Interviewer: The target is the Roadblock/LC7 domain-containing protein from Staphylothermus, and the binder is a 65-residue minibinder.

Target sequence: MSTGFAVAVIDDQGRVIDYSAPINMSFDTLREAIRLGYDMFRMINVIVKEIGYEKPRNITVKMNNYEITVFSRGSKIIVVIFSNEELIPATMNISKATMET

Starting binder sequence: MSLKEFIKVVKRLFKKKFKKIYKEIKKVKKEAEKNGESKEEKIKKFREVLEDEDGRNFVLFIALN

The predicted pose of the binder on its target:
């Protein structure tokens, strides 16, 4: 069983400045998954601020064979998307972000 | 399940879970103020709300510092 993952780096303005994804993941689907992770993290920020924290260390959602983990590093937000069986590892391309979040 | 289906279902389930958690957090805050609960008791109740598991297929984990 092989695992695959995609990762995106989002700056403090909400722009994707770097990403890598398996070759079998469509760009539109990748963009939607990254946006989902980013939006969830921002929404959970509201809850943790209500209880006295600045932000969560990380959040993870998991369903079936997919998992999205989101965390901050410095001023960046990192979205990681895992799959157990459906992603084919690809040579990573790191590019300047033209992807909207 | 495809990744597209995962995204759609998680959006829906996360929205429901977020609303539930937010309501429960507000309730804990209101009761703590009313009853004069200690800081430690309040934090314990917040953790219980955040660690609540509600389904075998969908898991939301929130890690605090």
């Amino acid at each position: 069983m092989s695992t695959g993952f995609a990762v995106a780096v989002i700056d403090d303005q909400g722009r994707v400045i770097d990403y890598s994804a398996p070759i079998n993941m469509s760009f539109d689907t990748l963009r939607e998954a990254i946006r989902l992770g980013y939006d969830m993290f921002r929404m959970i920020n509201v809850i943790v601020k209500e209880i006295g924290y600045e932000k969560p260390r990380n959040i993870t959602v998991k369903m079936n064979n997919y998992e999205i983990t989101v965390f901050s590093r410095g001023s960046k937000i990192i979205v990681v998307i895992f799959s157990n069986e459906e992603l084919i590892p690809a040579t990573m391309n790191i590019s300047k972000a033209t992807m909207e979040t | 399940m495809s990744l597209k289906e995962f995204i759609k279902v998680v959006k829906r389930l996360f929205k429901k879970k977020f609303k539930k958690i937010y309501k429960e957090i507000k309730k804990v805050k209101k009761e703590a103020e009313k009853n004069g609960e200690s800081k430690e008791e309040k934090i314990k109740k917040f953790r219980e709300v955040l660690e609540d598991e509600d389904g075998r297929n969908f898991v939301l984990f929130i890690a605090l510092n």

Every structure and every outcome discussed here comes from computation, and nothing has been measured in a laboratory. The first design makes one change to the binder, F58L, with the starting sequence as its parent. What happens?

Designer: F58L scores below the parent sequence, so F58 stays. This residue sits in a loop just before the binder's strand, where the phenylalanine packs against the target's V61. The leucine still reaches V61 and adds M63, but V10 and L13 on the binder's first helix both lose M63. The backbone of M1 gains a hydrogen bond to Y66. A likely reason for the drop is that leucine, smaller and not aromatic, fills this greasy spot less well.

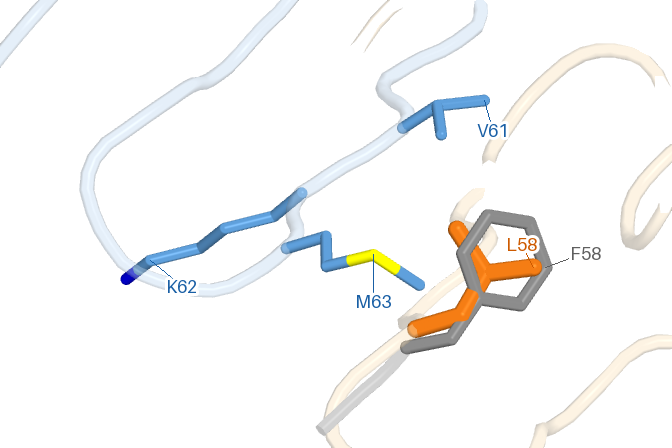
Close-up of F58L, with the old side chain in gray, the new one in orange and the target's V61, K62 and M63 in blue. Each close-up shows one of several predicted models, with close polar atoms joined by dashes; the text counts only contacts that most of the models share.

Interviewer: Next come three changes at once: R47F/N57A/I62W. They fall in the second helix, a loop and the strand. How does the design compare?

Designer: It scores far below the parent sequence, which stays as it is. In the parent, I62 packs on the target's I44 and I59, while R47 lies close to Y53 and N57 close to K62, M63 and N64, both only lightly. With all three replaced, the model no longer places the binder reliably, so there are no new contacts to interpret. Tryptophan is much bulkier than isoleucine and may not fit, but the changes arrive together and none can be singled out.

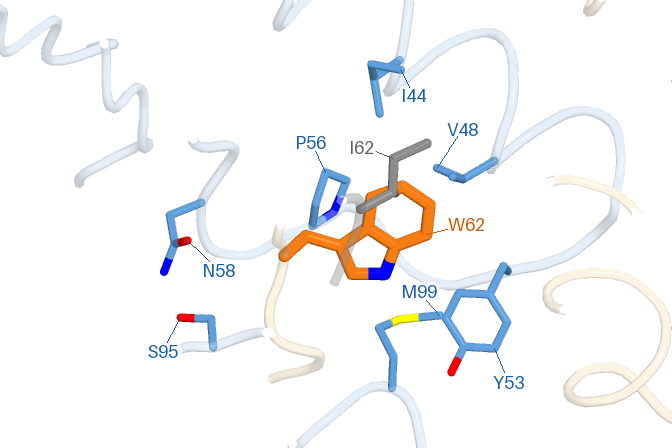
Close-up of I62W, with the target's I44, V48, Y53, P56, N58, S95 and M99 drawn.

Interviewer: F6R puts a positive charge near the start of the first helix. What does that do?

Designer: This design scores far below its parent, and F6 is kept. The phenylalanine packs on the target's M63, Y66 and I68; the arginine keeps only M63. Nearby, M1 loses N64, and L3 loses both M25 and its backbone hydrogen bond to Y66. There are gains, including a salt bridge, an attraction between opposite charges, from the binder's K4 to the target's D28. They don't make up the difference. The probable problem is a charged side chain standing where a greasy one was packed.

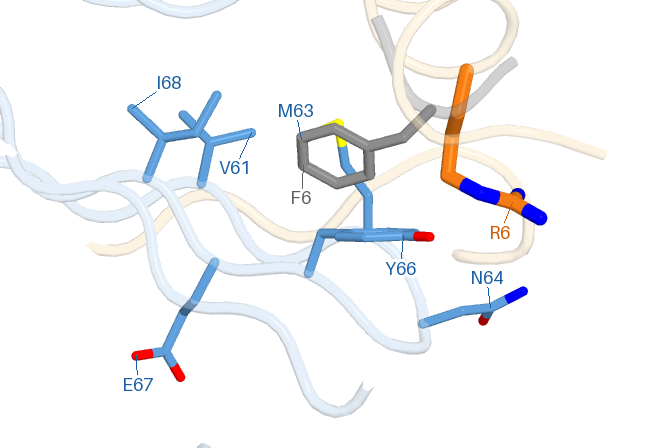
Close-up of F6R, with the target's V61, M63, N64, Y66, E67 and I68 drawn.

Interviewer: F46Y is a gentler swap on the second helix, adding a single hydroxyl group. Does it matter?

Designer: Hardly: it scores level with the parent sequence, which isn't replaced. Phenylalanine and tyrosine both pack on the target's I51. Around them, the binder's I25 trades I51 for I47, F18 adds I44, Y22 adds I47 and V10 loses M63. The two side chains are close in size and both aromatic, which probably explains why the change is tolerated.

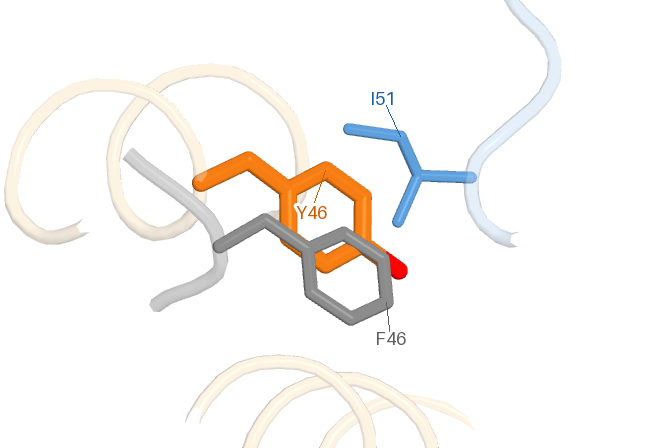
Close-up of F46Y, with the target's I51 drawn.

Interviewer: The same kind of swap is made in the middle of the first helix, F18Y. Is the outcome the same?

Designer: Yes, it comes out level, and F18 remains in the parent. The phenylalanine packs on the target's M43 and I47. The tyrosine keeps both, adds I44 and makes a hydrogen bond to the backbone of M43. That extra bond brings no predicted advantage, and the contacts don't say why.

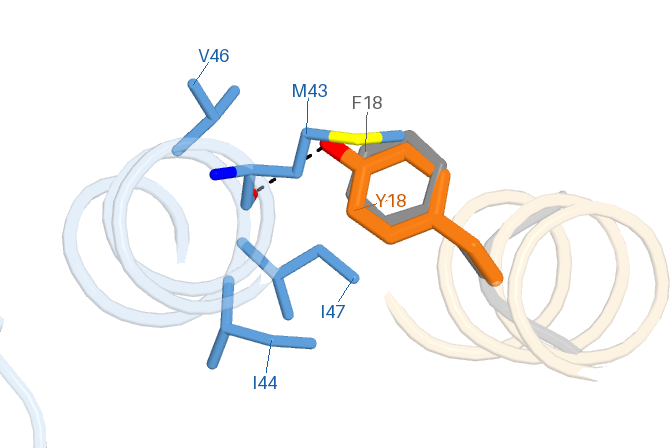
Close-up of F18Y, with the target's M43, I44, V46 and I47 drawn.

Interviewer: The next design combines K11R on the first helix with I43Q and R47K on the second. Where does it land?

Designer: It scores above the parent sequence and becomes the new parent, so R11, Q43 and K47 are carried forward. K11 only brushes the target's L36, whereas R11 packs on it and forms a salt bridge with D39. I43 has no steady contact, whereas Q43 makes a hydrogen bond to the backbone of I51. Position 47 stays lightly in touch with Y53 either way. N57 also gains a hydrogen bond to N64, and V10 now packs on V61. The new polar contacts at 11 and 43 plausibly help, but the three changes are never separated.

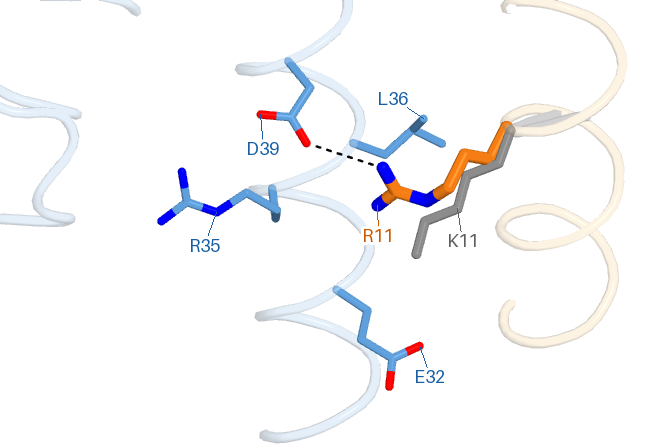
Close-up of K11R, with the target's E32, R35, L36 and D39 drawn.

Interviewer: With that new parent, three side chains change together: F6V/F46Y/L64A. What is the result?

Designer: The trio scores below the parent sequence, and all three residues revert. V6 still packs on M63 and Y66 but loses I68. A64, in the loop after the strand, keeps Y53 but loses V48, and Y46 holds on to I51. Elsewhere, L3 loses its backbone hydrogen bond to Y66, K29 its bond to the backbone of E50, and N57 its bond to N64. Since F46Y alone came out level in the starting sequence, suspicion falls on the two side chains that shrink, though their effects can't be told apart.

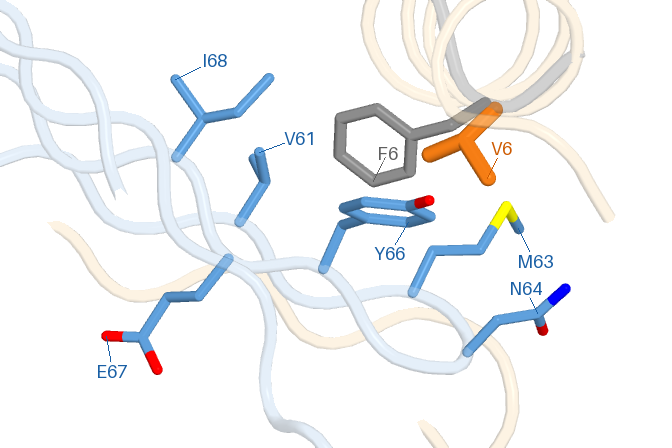
Close-up of F6V, with the target's V61, M63, N64, Y66, E67 and I68 drawn.

Interviewer: Position 18 returns, this time as F18R. How does arginine fare there?

Designer: It scores below the parent, so the phenylalanine stays. R18 keeps M43 but loses I47. Two lysines further along the helix also lose contacts with the target's E50: K26 its salt bridge, and K29 its hydrogen bond to the backbone. Tyrosine was tolerated here, so the trouble is probably the charge, set against the greasy M43 and I47.

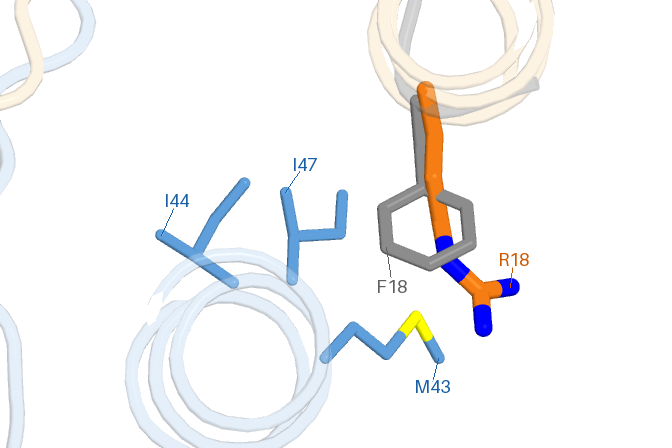
Close-up of F18R, with the target's M43, I44 and I47 drawn.

Interviewer: A63P brings proline into the binder's strand. What follows?

Designer: A63P scores below the parent sequence and isn't kept. A63 bonds through its backbone to the backbones of the target's R57 and N58. P63 packs on P56 and R57, but those hydrogen bonds are gone, as is the one between V59 and K62. Proline has no backbone N–H to offer, which likely makes it a poor choice in a strand that pairs with the target.

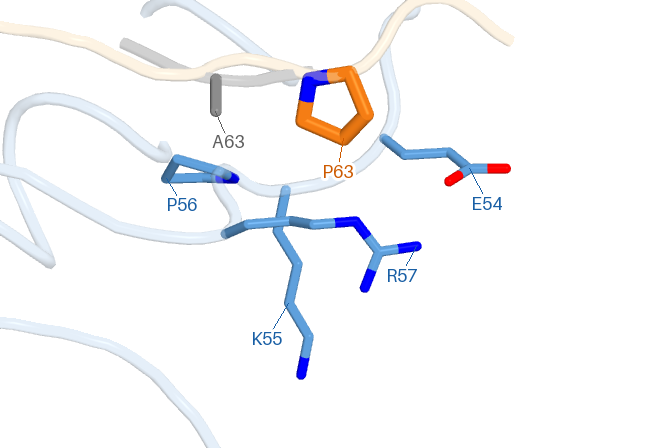
Close-up of A63P, with the old binder laid onto the new pose and the target's E54, K55, P56 and R57 drawn.

Interviewer: R56G swaps a large charged residue for the smallest one, in the loop before the strand. What changes?

Designer: The design scores above its parent and takes over as the parent sequence, now with G56 alongside R11, Q43 and K47. Neither R56 nor G56 has a steady contact with the target, and the one difference at the interface is a loss: L60 no longer packs firmly on V61. The contacts therefore don't explain the gain.

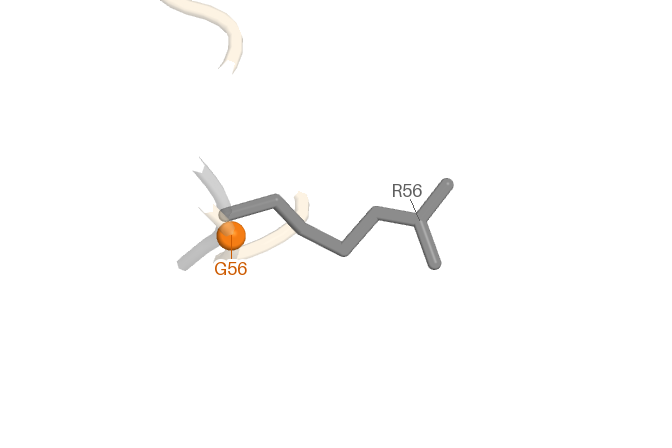
Close-up of R56G, where no target residue is close enough to be drawn.

Interviewer: Now I25V/F46Y/I62V, two trimmed side chains and the familiar tyrosine. What does the prediction say?

Designer: Together they score below the parent sequence, which stands. V25 packs on I47 instead of I51, and V62 keeps I44 but loses I59. Y46 still packs on I51. K29 and Q43 lose their hydrogen bonds to the backbones of E50 and I51. Losing bulk at 25 and 62 may weaken the packing, but the design doesn't separate the three.

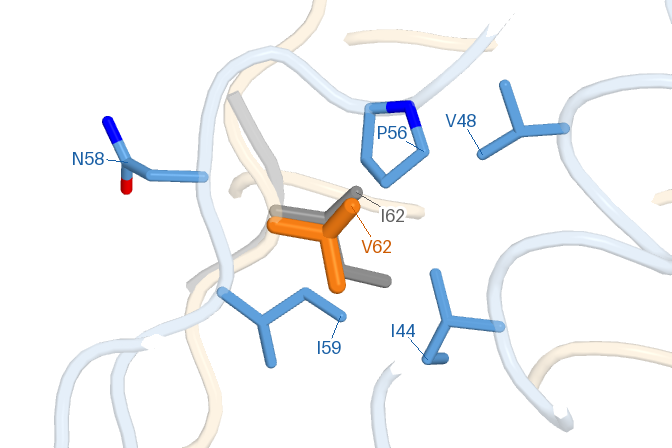
Close-up of I62V, with the target's I44, V48, P56, N58 and I59 drawn.

Interviewer: F58L and I62V both come back, joined by F61E: the design is F58L/F61E/I62V. Does the new partner alter the picture?

Designer: No, this one also scores below its parent, and nothing is carried forward. E61 keeps the strand's backbone hydrogen bond with T60 and gains a salt bridge with K62, while V62 holds both I44 and I59. L58, however, only grazes V61, K62 and M63, where F58 packs on V61. L13 loses M63 and N57 loses its bond to N64. F58L also scored below its parent alone, so it may contribute here, but the shares remain unknown.

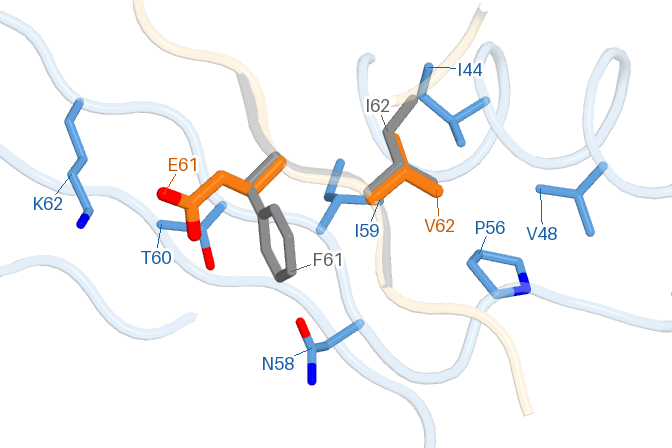
Close-up of I62V and F61E, with the target's I44, V48, P56, N58, I59, T60 and K62 drawn.

Interviewer: L64P tests proline just after the strand. How does it do?

Designer: It scores far below the parent sequence, so L64 stays. The leucine packs on V48 and Y53; the proline keeps only Y53. The disturbance spreads, with V10 and L13 losing M63 and N57 losing its bond to N64, while F6 picks up E67, and F18 and Y22 pick up V46. Proline's rigid ring probably suits this spot badly.

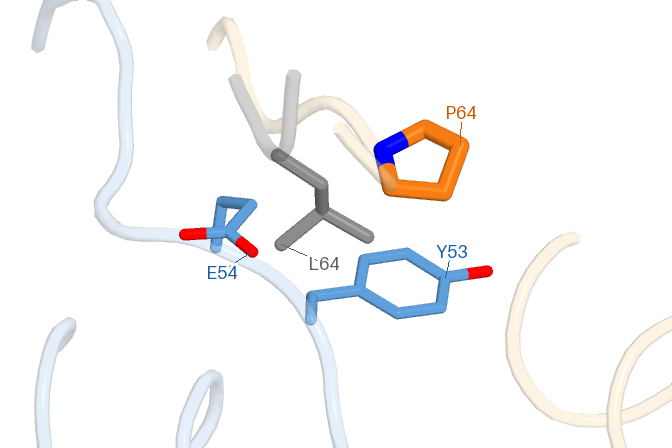
Close-up of L64P, with the old binder laid onto the new pose and the target's Y53 and E54 drawn.

Interviewer: And F18V, a smaller greasy residue at position 18?

Designer: It's a tie with the parent sequence, which keeps its phenylalanine. V18 packs on I47 but not M43. Nearby, K15 takes up contact with M43 and F14 adds V61, while I62 loses I59. The neighbors may compensate for the lost bulk.

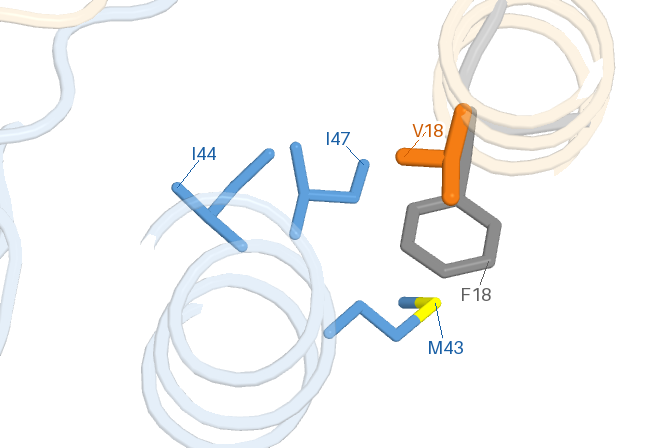
Close-up of F18V, with the target's M43, I44 and I47 drawn.

Interviewer: S2Y places a large aromatic residue near the binder's start. Does it find a partner?

Designer: Not really, and the score is level with the parent, which stays unchanged. Serine and tyrosine alike only skim the target's Y66. The added ring gains no firm contact, which fits the lack of effect.

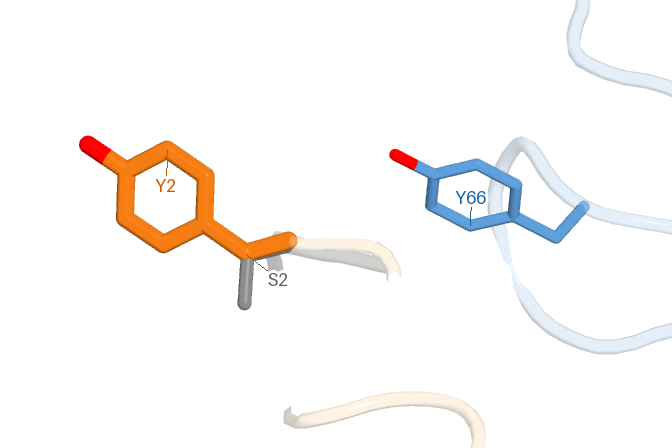
Close-up of S2Y, with the target's Y66 drawn.

Interviewer: L3V/L50F/L64F reshapes three greasy positions at once. What is the outcome?

Designer: The combination scores below the parent sequence, and all three leucines stay. V3 keeps T29, Y66 and its backbone bond to Y66, but loses M25. F50 goes from a light touch to packing on I47, V48, I51 and Y53. F64 gives up V48 and spreads over Y53, E54, K55 and P56. Meanwhile K29 loses both its salt bridge and its hydrogen bond with E50. Added bulk may push other contacts out of place, though no single change can be blamed.

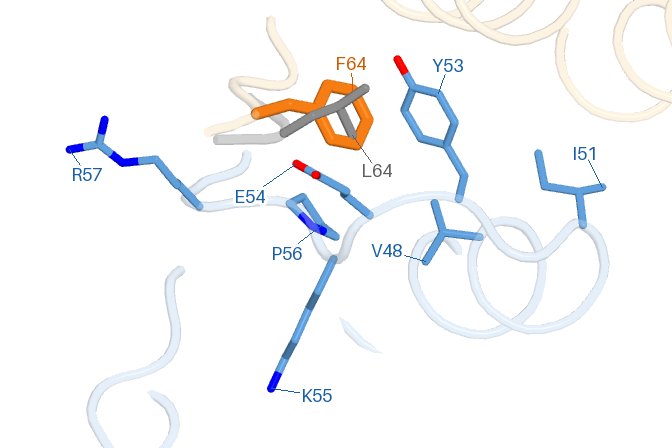
Close-up of L64F, with the target's V48, I51, Y53, E54, K55, P56 and R57 drawn.

Interviewer: What about I7F/F46L/L60R, spread over both helices and the strand?

Designer: This design scores far below the parent sequence, which is retained. F7 keeps E32, A33 and L36 and adds T29 and I81. L46 still packs on I51, and R60 gains a backbone hydrogen bond with T60. Against that, L3 loses M25, and V10 and L13 lose M63. The listed contacts don't clearly account for so large a drop, and the changes can't be separated.

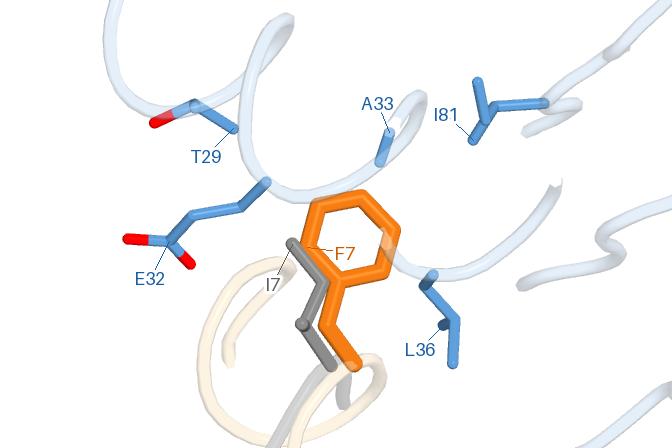
Close-up of I7F, with the target's T29, E32, A33, L36 and I81 drawn.

Interviewer: Which design stands at the end?

Designer: The best is the parent sequence carrying K11R/I43Q/R47K and R56G. It scores far above the starting design.

Final binder sequence: MSLKEFIKVVRRLFKKKFKKIYKEIKKVKKEAEKNGESKEEKQKKFKEVLEDEDGGNFVLFIALN

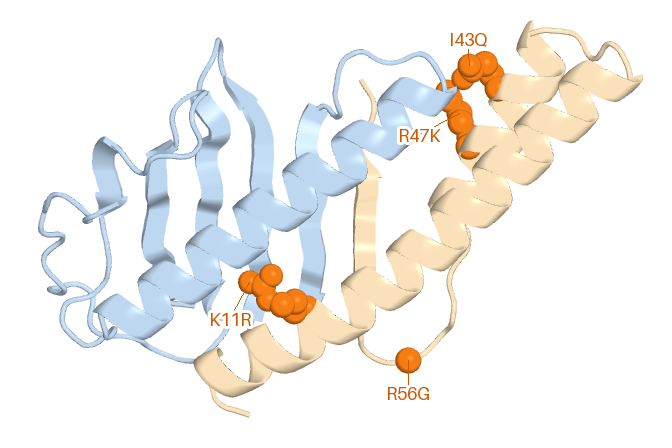
The whole final complex, with the target in pale blue, the binder in pale orange and the side chains that differ from the start as orange spheres.

Interviewer: What, then, does this target want from a binder?

Designer: The predictions favor a greasy first helix. F6 lies against M63, Y66 and I68, where arginine scores far below; valine appears only in a losing combination. Position 18 is more forgiving: phenylalanine, tyrosine and valine come out level, but arginine falls below. At 46, on the second helix, either aromatic residue serves against I51.

Around that greasy core, charged and polar side chains have a place where the target offers partners: R11 with D39, K26 and K29 with E50, and Q43 with the backbone of I51. The support for R11 and Q43 comes from a joint change, so their separate worth is open.

The strand needs its backbone free to pair with the target, so proline is best avoided at 63. L64 beside V48 and Y53 also looks worth keeping: proline alone scores far below, while alanine and phenylalanine were tried only in combinations that lost. F58 is favored over leucine against V61, and I62 over valine or tryptophan, though I62 was never tested alone. Lastly, G56 shows that a residue without steady contacts can still shift the prediction, for reasons the contacts don't reveal.